# Nanobody variants against Peptidase E

The target is Peptidase E from Bacteroidota.

Target sequence: MKHLKYFTLLIVIPLLAFSVHKYYISLCEIEYVEEQKSIQITLGMFIDDLEVTLNKSNDTILNLATTDEVKNIDKYYKSYLNKHFKIIVNNKLQIYNYIGKEYDGDLVRFYLEITNIKSINSIEVINNCLFETFEDQENIIKIKANNINKTFYLNRKNDKGLLKF

Starting nanobody sequence: QVQLVESGGGLVQAGGSLRLSCAASGFTSSLRNAAWFRRAPGKEREFVAAIIFEIDAPFYTDSVKGRFTISRDHAKNTVSLQMNSLRPEDTAVYYCAASRGYRPIEESYQYWGQGTRVTVSA

Backbone model:
């Protein structure tokens, strides 16, 4: 009887953790360069957010943007982007070229290109990067084409932006 | 070194408007974003709005969306917060902040102004 009362005192008091509000965003700029007949894309993601996502989805430790980063990291990046980032031009799904990446402070920036685009009547962007990991993720996409500058704020409820000319 | 100076605070009636301004001086070329935070009496400082310079993309906490507008004047090294349809719960000291990083999280802001008081009367 005495020991049962001590077990009730061992009920764990909830640990009050200091919670810092953190915004989960990505930054994308898409520009149609008419004189080059190309769509030029810069896609920025936070290194630590992408690392959490890629480590979990691949059941591995990739060590992004450190001296211990895996040598084949671009293979992981290409595979991830091909799955989660899609461009549809004139109702046709595009295959984009992976030009490269840049680590810039807390951001990794991907450079992508679609060539041989003679004109744009419509462009649709599908971007669900990081949505599987972060419920509050917001993917910000600025599209510059045909003298139009439009910004989309994509989330789990709407992962698409469509601009018609 | 970067110094931030806020201005434009004051007393306004509910439904009114104010425009806050944040002037930056010093070595500003490395800054990647700027933000407004606020602290209401007896509360923790909270995020209000930020603008990421690379793409001029603004974003806002939910309670101010559609009422507040953050903008940047690159030539004047200023960031502004246009506050419309003000409510008594918007009463706070408003702080300008700037960061060399891209993520708009309070810990990432290295430079802070002294704050400007906004009071919204019922």
């Amino acid at each position: 009887m005495k020991h049962l009362k001590y077990f009730t005192l061992l009920i764990v008091i909830p640990l009050l953790a200091f919670s810092v509000h953190k915004y989960y965003i990505s930054l994308c700029e898409i520009e149609y360069v008419e004189e080059q007949k190309s769509i030029q894309i810069t896609l920025g993601m936070f290194i630590d957010d992408l690392e959490v996502t890629l480590n979990k989805s691949n059941d591995t430790i990739l060590n992004l943007a450190t001296t211990d980063e895996v040598k084949n990291i671009d293979k992981y990046y290409k595979s991830y982007l091909n799955k989660h980032f899609k461009i549809i031009v004139n109702n046709k799904l595009q295959i984009y070229n992976y030009i490269g990446k840049e680590y810039d402070g807390d951001l990794v920036r991907f450079y992508l290109e679609i060539t041989n685009i003679k004109s744009i009547n419509s462009i649709e962007v599908i971007n669900n990067c990081l949505f599987e990991t972060f419920e509050d993720q917001e993917n910000i996409i600025k599209i510059k084409a045909n003298n139009i500058n439009k910004t989309f704020y994509l989330n789990r409820k709407n992962d698409k932006g469509l601009l018609k000319f | 070194q970067v110094q931030l100076v806020e201005s434009g605070g004051g007393l306004v009636q509910a439904g009114g408007s104010l425009r806050l301004s944040c002037a930056a001086s010093g070595f500003t070329s490395s800054l990647r974003n700027a933000a407004w935070f606020r602290r209401a009496p007896g509360k923790e400082r909270e995020f209000v709005a930020a603008i990421i310079f690379e793409i001029d993309a603004p974003f806002y906490t939910d309670s101010v969306k559609g009422r507040f507008t953050i903008s940047r004047d690159h030539a004047k090294n200023t960031v502004s917060l246009q506050m419309n349809s003000l409510r008594p719960e918007d009463t706070a000291v408003y702080y300008c902040a700037a960061s060399r990083g891209y993520r708009p999280i309070e810990e990432s802001y290295q430079y802070w102004g002294q704050g400007t008081r906004v009071t919204v009367s019922a």

Every structure and every judgment about binding here comes from a computed prediction, and none from a measurement.

## Step 1: P104G

Replacing the binder's Pro104 with glycine is predicted to be very harmful relative to the starting design, which is the first reference. In CDR3, the proline ring rests against the target's Tyr23 and Ile25. Glycine removes that nonpolar surface and frees a backbone that proline holds tightly. Either loss could matter, but the variant has no reliable modelled pose from which to tell them apart. Pro104 stays.

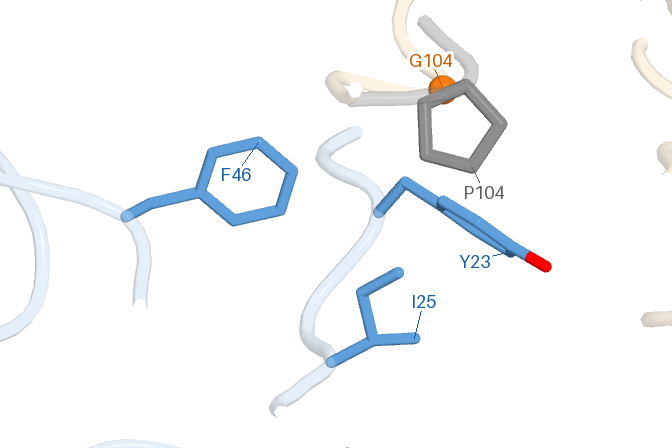
P104G beside the target's Tyr23, Ile25 and Phe46, with the old side chain in gray, the new one in orange and target residues in blue. These views use one predicted model apiece and draw its polar contacts as dashes; a bond that most other predictions lack is treated as absent in the text.

## Step 2: Y102S

Y102S, also in CDR3, is predicted to do great harm. The binder's Tyr102 lies against the target's Phe46, Asp104 and Leu107, hydrogen bonds to Asp104 and Arg109, and makes a backbone hydrogen bond to Asp106. Serine keeps a hydroxyl but lacks the ring that supplies packing surface and reach. The variant cannot be placed with confidence, so the inference that serine is too small rests on the tyrosine's contacts. The reference is unchanged.

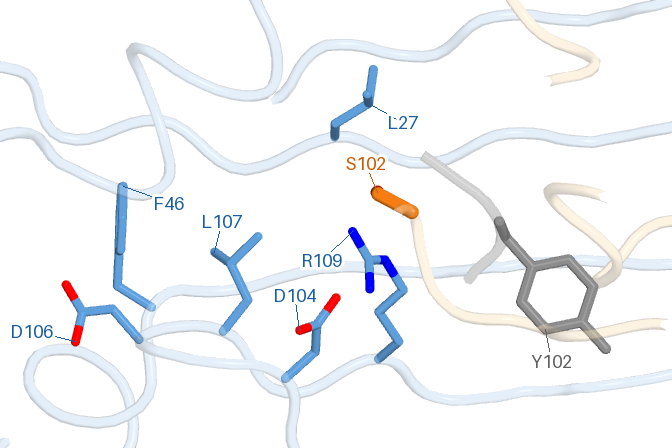
Y102S among the target's Leu27, Phe46, Asp104, Asp106, Leu107 and Arg109.

## Step 3: D56R

Reversing a charge in CDR2 with D56R is predicted to be harmful. The binder's Asp56 only grazes the target's Lys142, but charges act over a distance, and arginine would put a positive group near that lysine. Repulsion is a plausible cause, though no dependable pose is available to confirm it. Asp56 is retained.

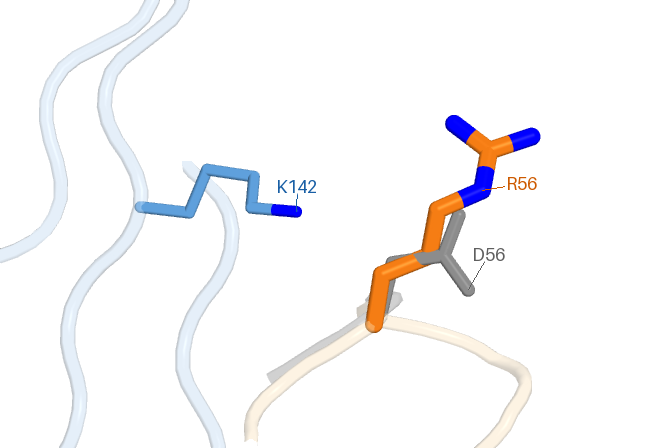
D56R near the target's Lys142.

## Step 4: S108N

The CDR3 edit S108N is predicted to be very helpful. Neither serine nor asparagine keeps a steady contact with the target here, so local contacts do not explain the gain.

The changes appear elsewhere. The binder's Arg32, in CDR1, gains a salt bridge with the target's Asp104. In CDR2, Ile52 and Glu54 settle against the target's Ile25 and Leu27 respectively, while Phe59 leaves Ile25. Asparagine may alter the shape of CDR3 and thereby the seating of the whole nanobody. This variant becomes the reference.

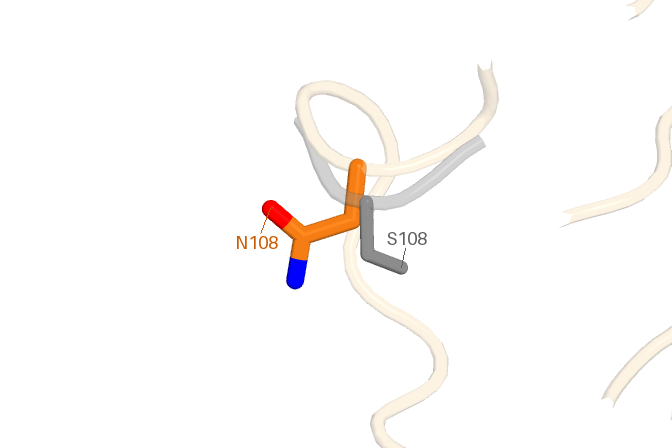
S108N, with no target residue close enough to be drawn.

## Step 5: R103N

Substantial harm is predicted for R103N. In the reference, this CDR3 arginine forms salt bridges with the target's helical residues Asp48 and Asp49 and lies against Phe46. It also hydrogen bonds to the backbone of the target's Tyr23 and makes a backbone hydrogen bond to Asp106. Asparagine is neutral and much shorter, so it probably cannot serve the acidic pair or span these partners. No trustworthy pose emerges, and Arg103 stays.

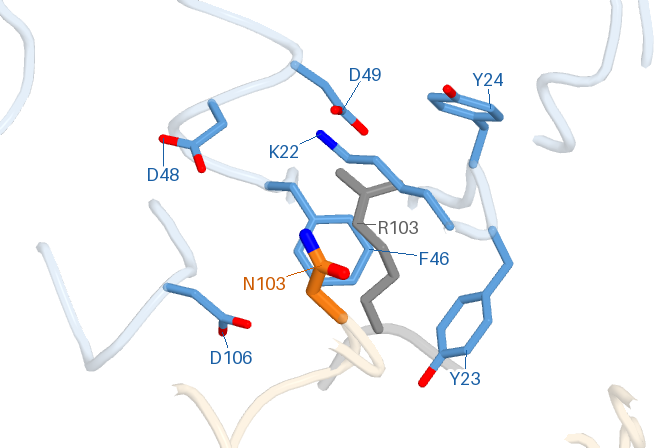
R103N with the target's Tyr23, Phe46, Asp48, Asp49 and Asp106 among the residues shown.

## Step 6: P58T

P58T, in CDR2, is predicted to be helpful. The binder's Pro58 makes a backbone hydrogen bond to the target's Tyr153, whereas threonine only brushes that residue. Next door, however, the binder's Phe59 gains packing against the target's Ile25 and Ile140, as Ile52 gives up its contact with Ile25.

Releasing the proline's backbone constraint may let the phenylalanine fit better on these nonpolar strand residues, outweighing the lost bond. The new reference carries S108N and P58T.

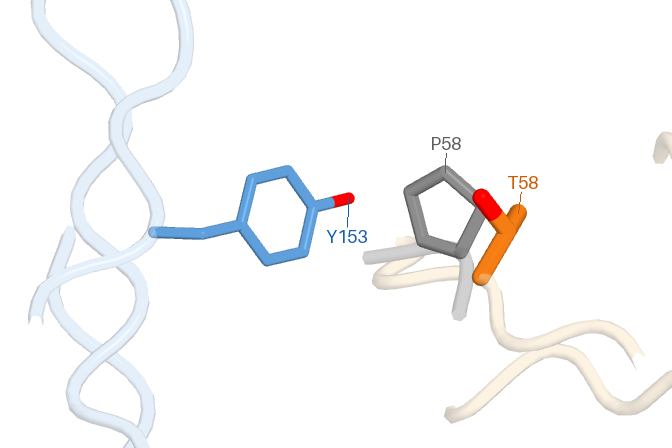
P58T next to the target's Tyr153.

## Step 7: I105L

The swap I105L is predicted to be harmless, with no clear benefit. Both side chains at this CDR3 position lean on the target's Lys22. They have the same size and differ in branching, a distinction this contact seems to tolerate. The reference keeps Ile105.

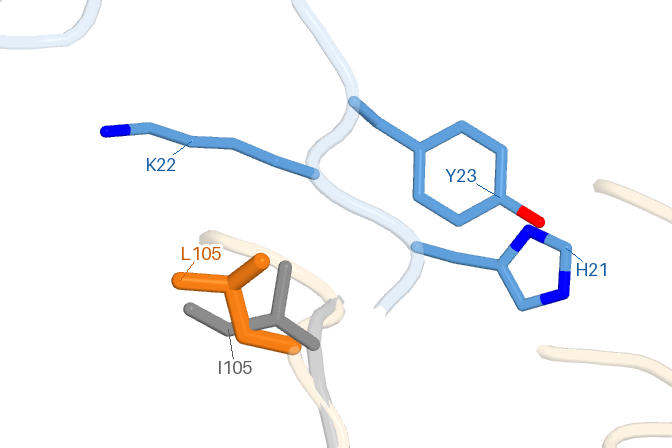
I105L alongside the target's His21, Lys22 and Tyr23.

## Step 8: I55F

Introducing a ring into CDR2 with I55F is predicted to be very harmful. The binder's Ile55 fits against the target's Leu27, Cys28 and Ile140 and makes a backbone hydrogen bond to Lys142. Phenylalanine keeps most of this but trades the nonpolar Ile140 for Glu29.

Other binder residues shift too: Glu54 loses its packing on the target's Leu27 and Leu107, and Tyr102 its packing on Asp104. New contacts from the binder's Ile52 to Leu27 and from Asp56 to Lys142, the latter a salt bridge, do not compensate. The ring appears too bulky to sit here without disturbing its surroundings, and the edit is dropped.

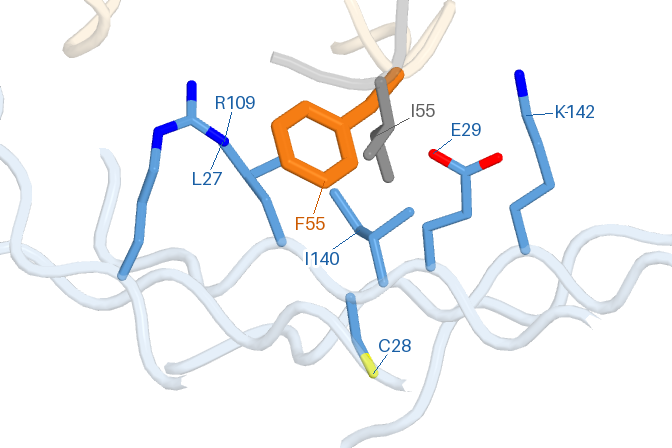
I55F against the target's Leu27, Cys28, Glu29, Arg109, Ile140 and Lys142.

## Step 9: T58Y

For T58Y, the prediction is strongly harmful. Tyrosine restores the backbone hydrogen bond to the target's Tyr153, which threonine hardly touches, and the binder's Ile52 gains contact with Leu27. But the binder's Glu54 comes away from the target's Leu27 and Leu107, and Ile55 from Cys28.

Proline and tyrosine both make the Tyr153 bond and both rank below threonine. This suggests that the seating of the rest of CDR2 matters more than that bond. Thr58 remains.

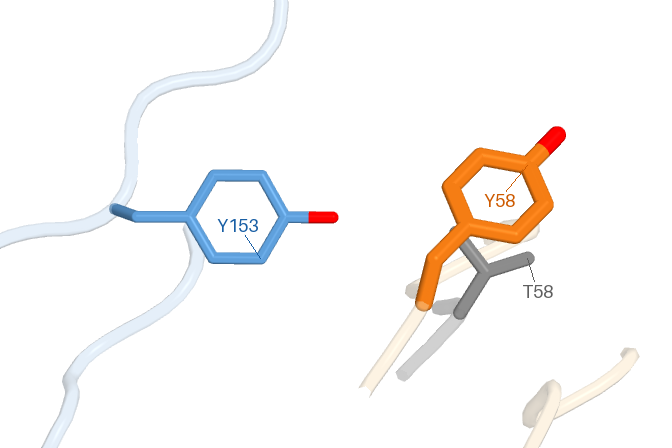
T58Y beside the target's Tyr153.

## Step 10: I55Y

I55Y is predicted to be very harmful. Like phenylalanine, tyrosine touches the target's Leu27, Cys28 and Glu29 and loses Ile140. It gains a hydrogen bond to Arg109 but gives up the backbone bond to Lys142.

The binder's Glu54 and Tyr102 lose the same packing as in step 8, and Ile52 and Asp56 make the same gains, while Tyr102 also reaches the target's Leu27. A similar result from two rings points to size and shape as the problem, which an added hydroxyl does not solve. Ile55 is kept.

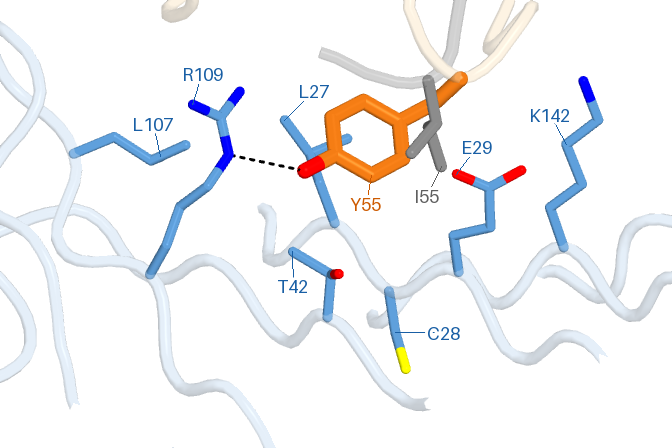
I55Y among the target's Leu27, Cys28, Glu29, Thr42, Leu107, Arg109 and Lys142.

## Step 11: Y102H

Changing the binder's Tyr102 to histidine is predicted to be highly harmful. Histidine is aromatic and can form hydrogen bonds, but it is shorter and more polar. It probably cannot cover the target's Phe46 and Leu107 while also reaching Asp104 and Arg109 as tyrosine does. Its own contacts are unknown because its placement is too uncertain. The reference stands.

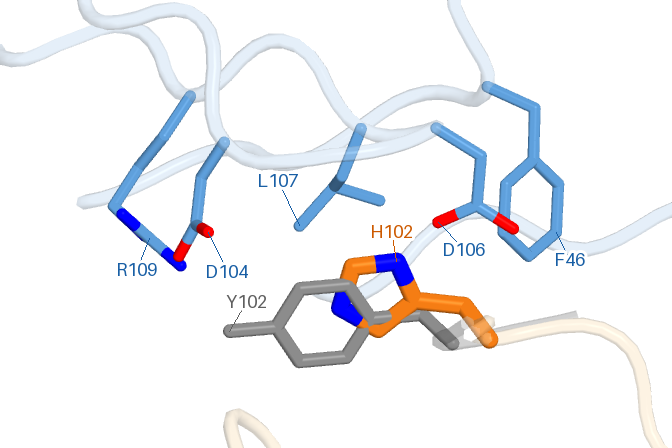
Y102H laid onto the earlier design's pose, with the target's Phe46, Asp104, Asp106, Leu107 and Arg109.

## Step 12: G101L

Adding a side chain in CDR3 with G101L is predicted to be helpful. The binder's Gly101 makes only glancing contact with the target's Asp106, whereas leucine lies against both Gly105 and Asp106 in that target loop. No other contacts change, so the likely benefit is extra buried surface next to the binder's Tyr102. The target's glycine has no side chain, which may leave room for leucine to approach. G101L joins S108N and P58T in the reference.

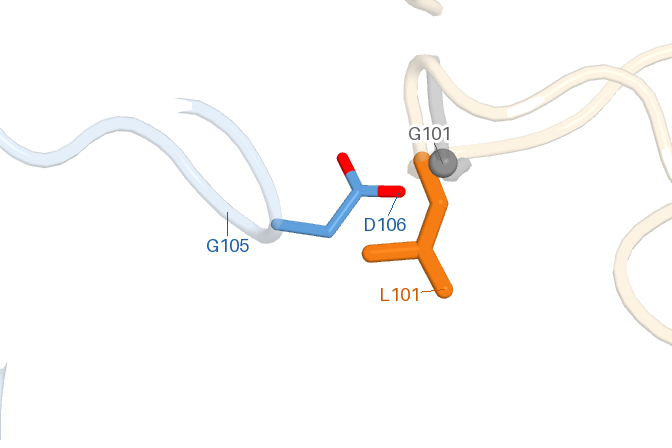
G101L at the target's Gly105 and Asp106.

## Step 13: I55F

On the reference that now carries Leu101, I55F is predicted to be harmful. Isoleucine here contacts the target's Leu27, Cys28, Glu29 and Ile140. Phenylalanine retains only Leu27 and the backbone hydrogen bond to Lys142.

The binder's Glu54 again loses its packing on the target's Leu27 and Leu107, and Ala57 leaves Ile140. Contact between the binder's Ile52 and Leu27, and a salt bridge from its Arg103 to Asp48, do not make up the difference. The penalty is smaller than in step 8, but the ring still seems to fit poorly, so Ile55 stays.

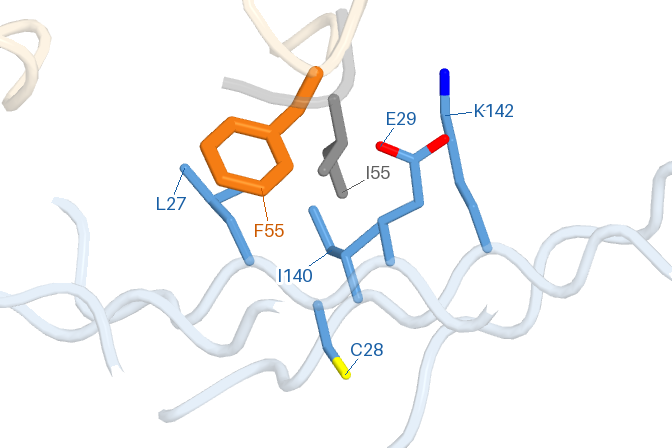
I55F with the target's Leu27, Cys28, Glu29, Ile140 and Lys142.

## Step 14: I105L

In this background, I105L is predicted to make essentially no difference. The binder's Ile105 now rests on the target's Tyr23, while leucine rests on Lys22. The binder's Ala57 also loses its contact with the target's Ile140, at no evident cost. This stretch of target loop appears to accommodate either isomer, and the edit is not carried forward.

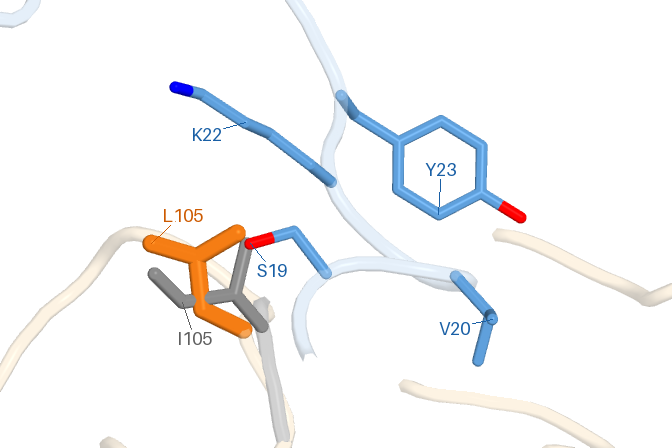
I105L near the target's Ser19, Val20, Lys22 and Tyr23.

## Step 15: Y102L

Y102L is predicted to be very harmful. Leucine preserves the nonpolar contacts with the target's Phe46 and Leu107, but loses the packing on Asp104 and the hydrogen bonds to Asp104, Arg109 and Asp106. The binder's Glu54 and Leu101 also part from the target's Leu107 and Gly105 respectively.

A backbone hydrogen bond from the binder's Thr58 to Tyr153 and a salt bridge from its Arg103 to Asp48 appear without rescuing the variant. Nonpolar packing alone seems insufficient at this position, and Tyr102 is retained.

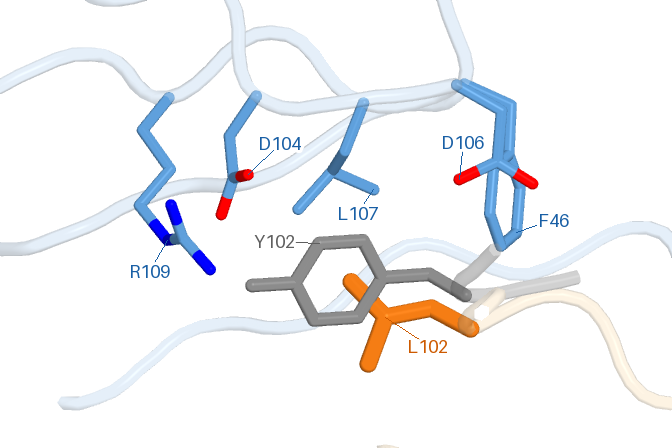
Y102L among the target's Phe46, Asp104, Asp106, Leu107 and Arg109.

## The design with P58T, G101L and S108N

The highest-ranked variant carries P58T, G101L and S108N. It is predicted to be far better than the starting design, and its interface is modelled with confidence.

Final nanobody sequence: QVQLVESGGGLVQAGGSLRLSCAASGFTSSLRNAAWFRRAPGKEREFVAAIIFEIDATFYTDSVKGRFTISRDHAKNTVSLQMNSLRPEDTAVYYCAASRLYRPIEENYQYWGQGTRVTVSA

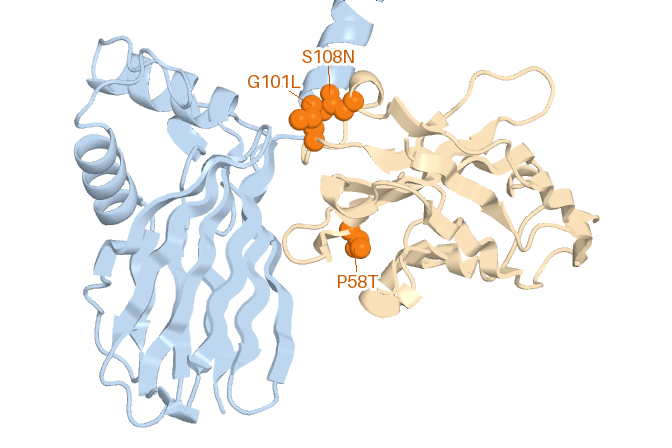
The whole final complex, with the target in pale blue, the binder in pale orange and the side chains changed by P58T, G101L and S108N as orange spheres.

## What the predictions favor against this target

In CDR3, the predictions favor keeping Tyr102, Arg103 and Pro104. Tyrosine combines packing on the target's Phe46 and Leu107 with hydrogen bonds to Asp104 and Arg109, and serine, histidine and leucine all fall far short. Arginine brings a long, positive side chain to the target's acidic helix, pairing with Asp49 in the final model, and proline sets a rigid ring against Tyr23. Beside them, leucine is preferred to glycine at binder position 101, and position 105 accepts isoleucine or leucine. Asn108 is strongly favored over serine, apparently for an indirect reason.

In CDR2, the predictions favor a close fit to the target's strands, with a branched aliphatic Ile55 against Leu27 and Ile140. Threonine is preferred at binder position 58, where it accompanies the packing of Phe59 on the target's Ile25 and Ile140. The binder's Glu54 and Arg32 supply complementary charges to the target's Arg109 and Asp104, though neither is tested by an edit.

The predictions disfavor aromatic rings at binder position 55, tyrosine at 58, arginine at 56 near the target's Lys142, and the smaller side chains tried at 102 to 104. They also suggest that a new hydrogen bond or salt bridge is a poor trade when the surrounding packing is lost with it.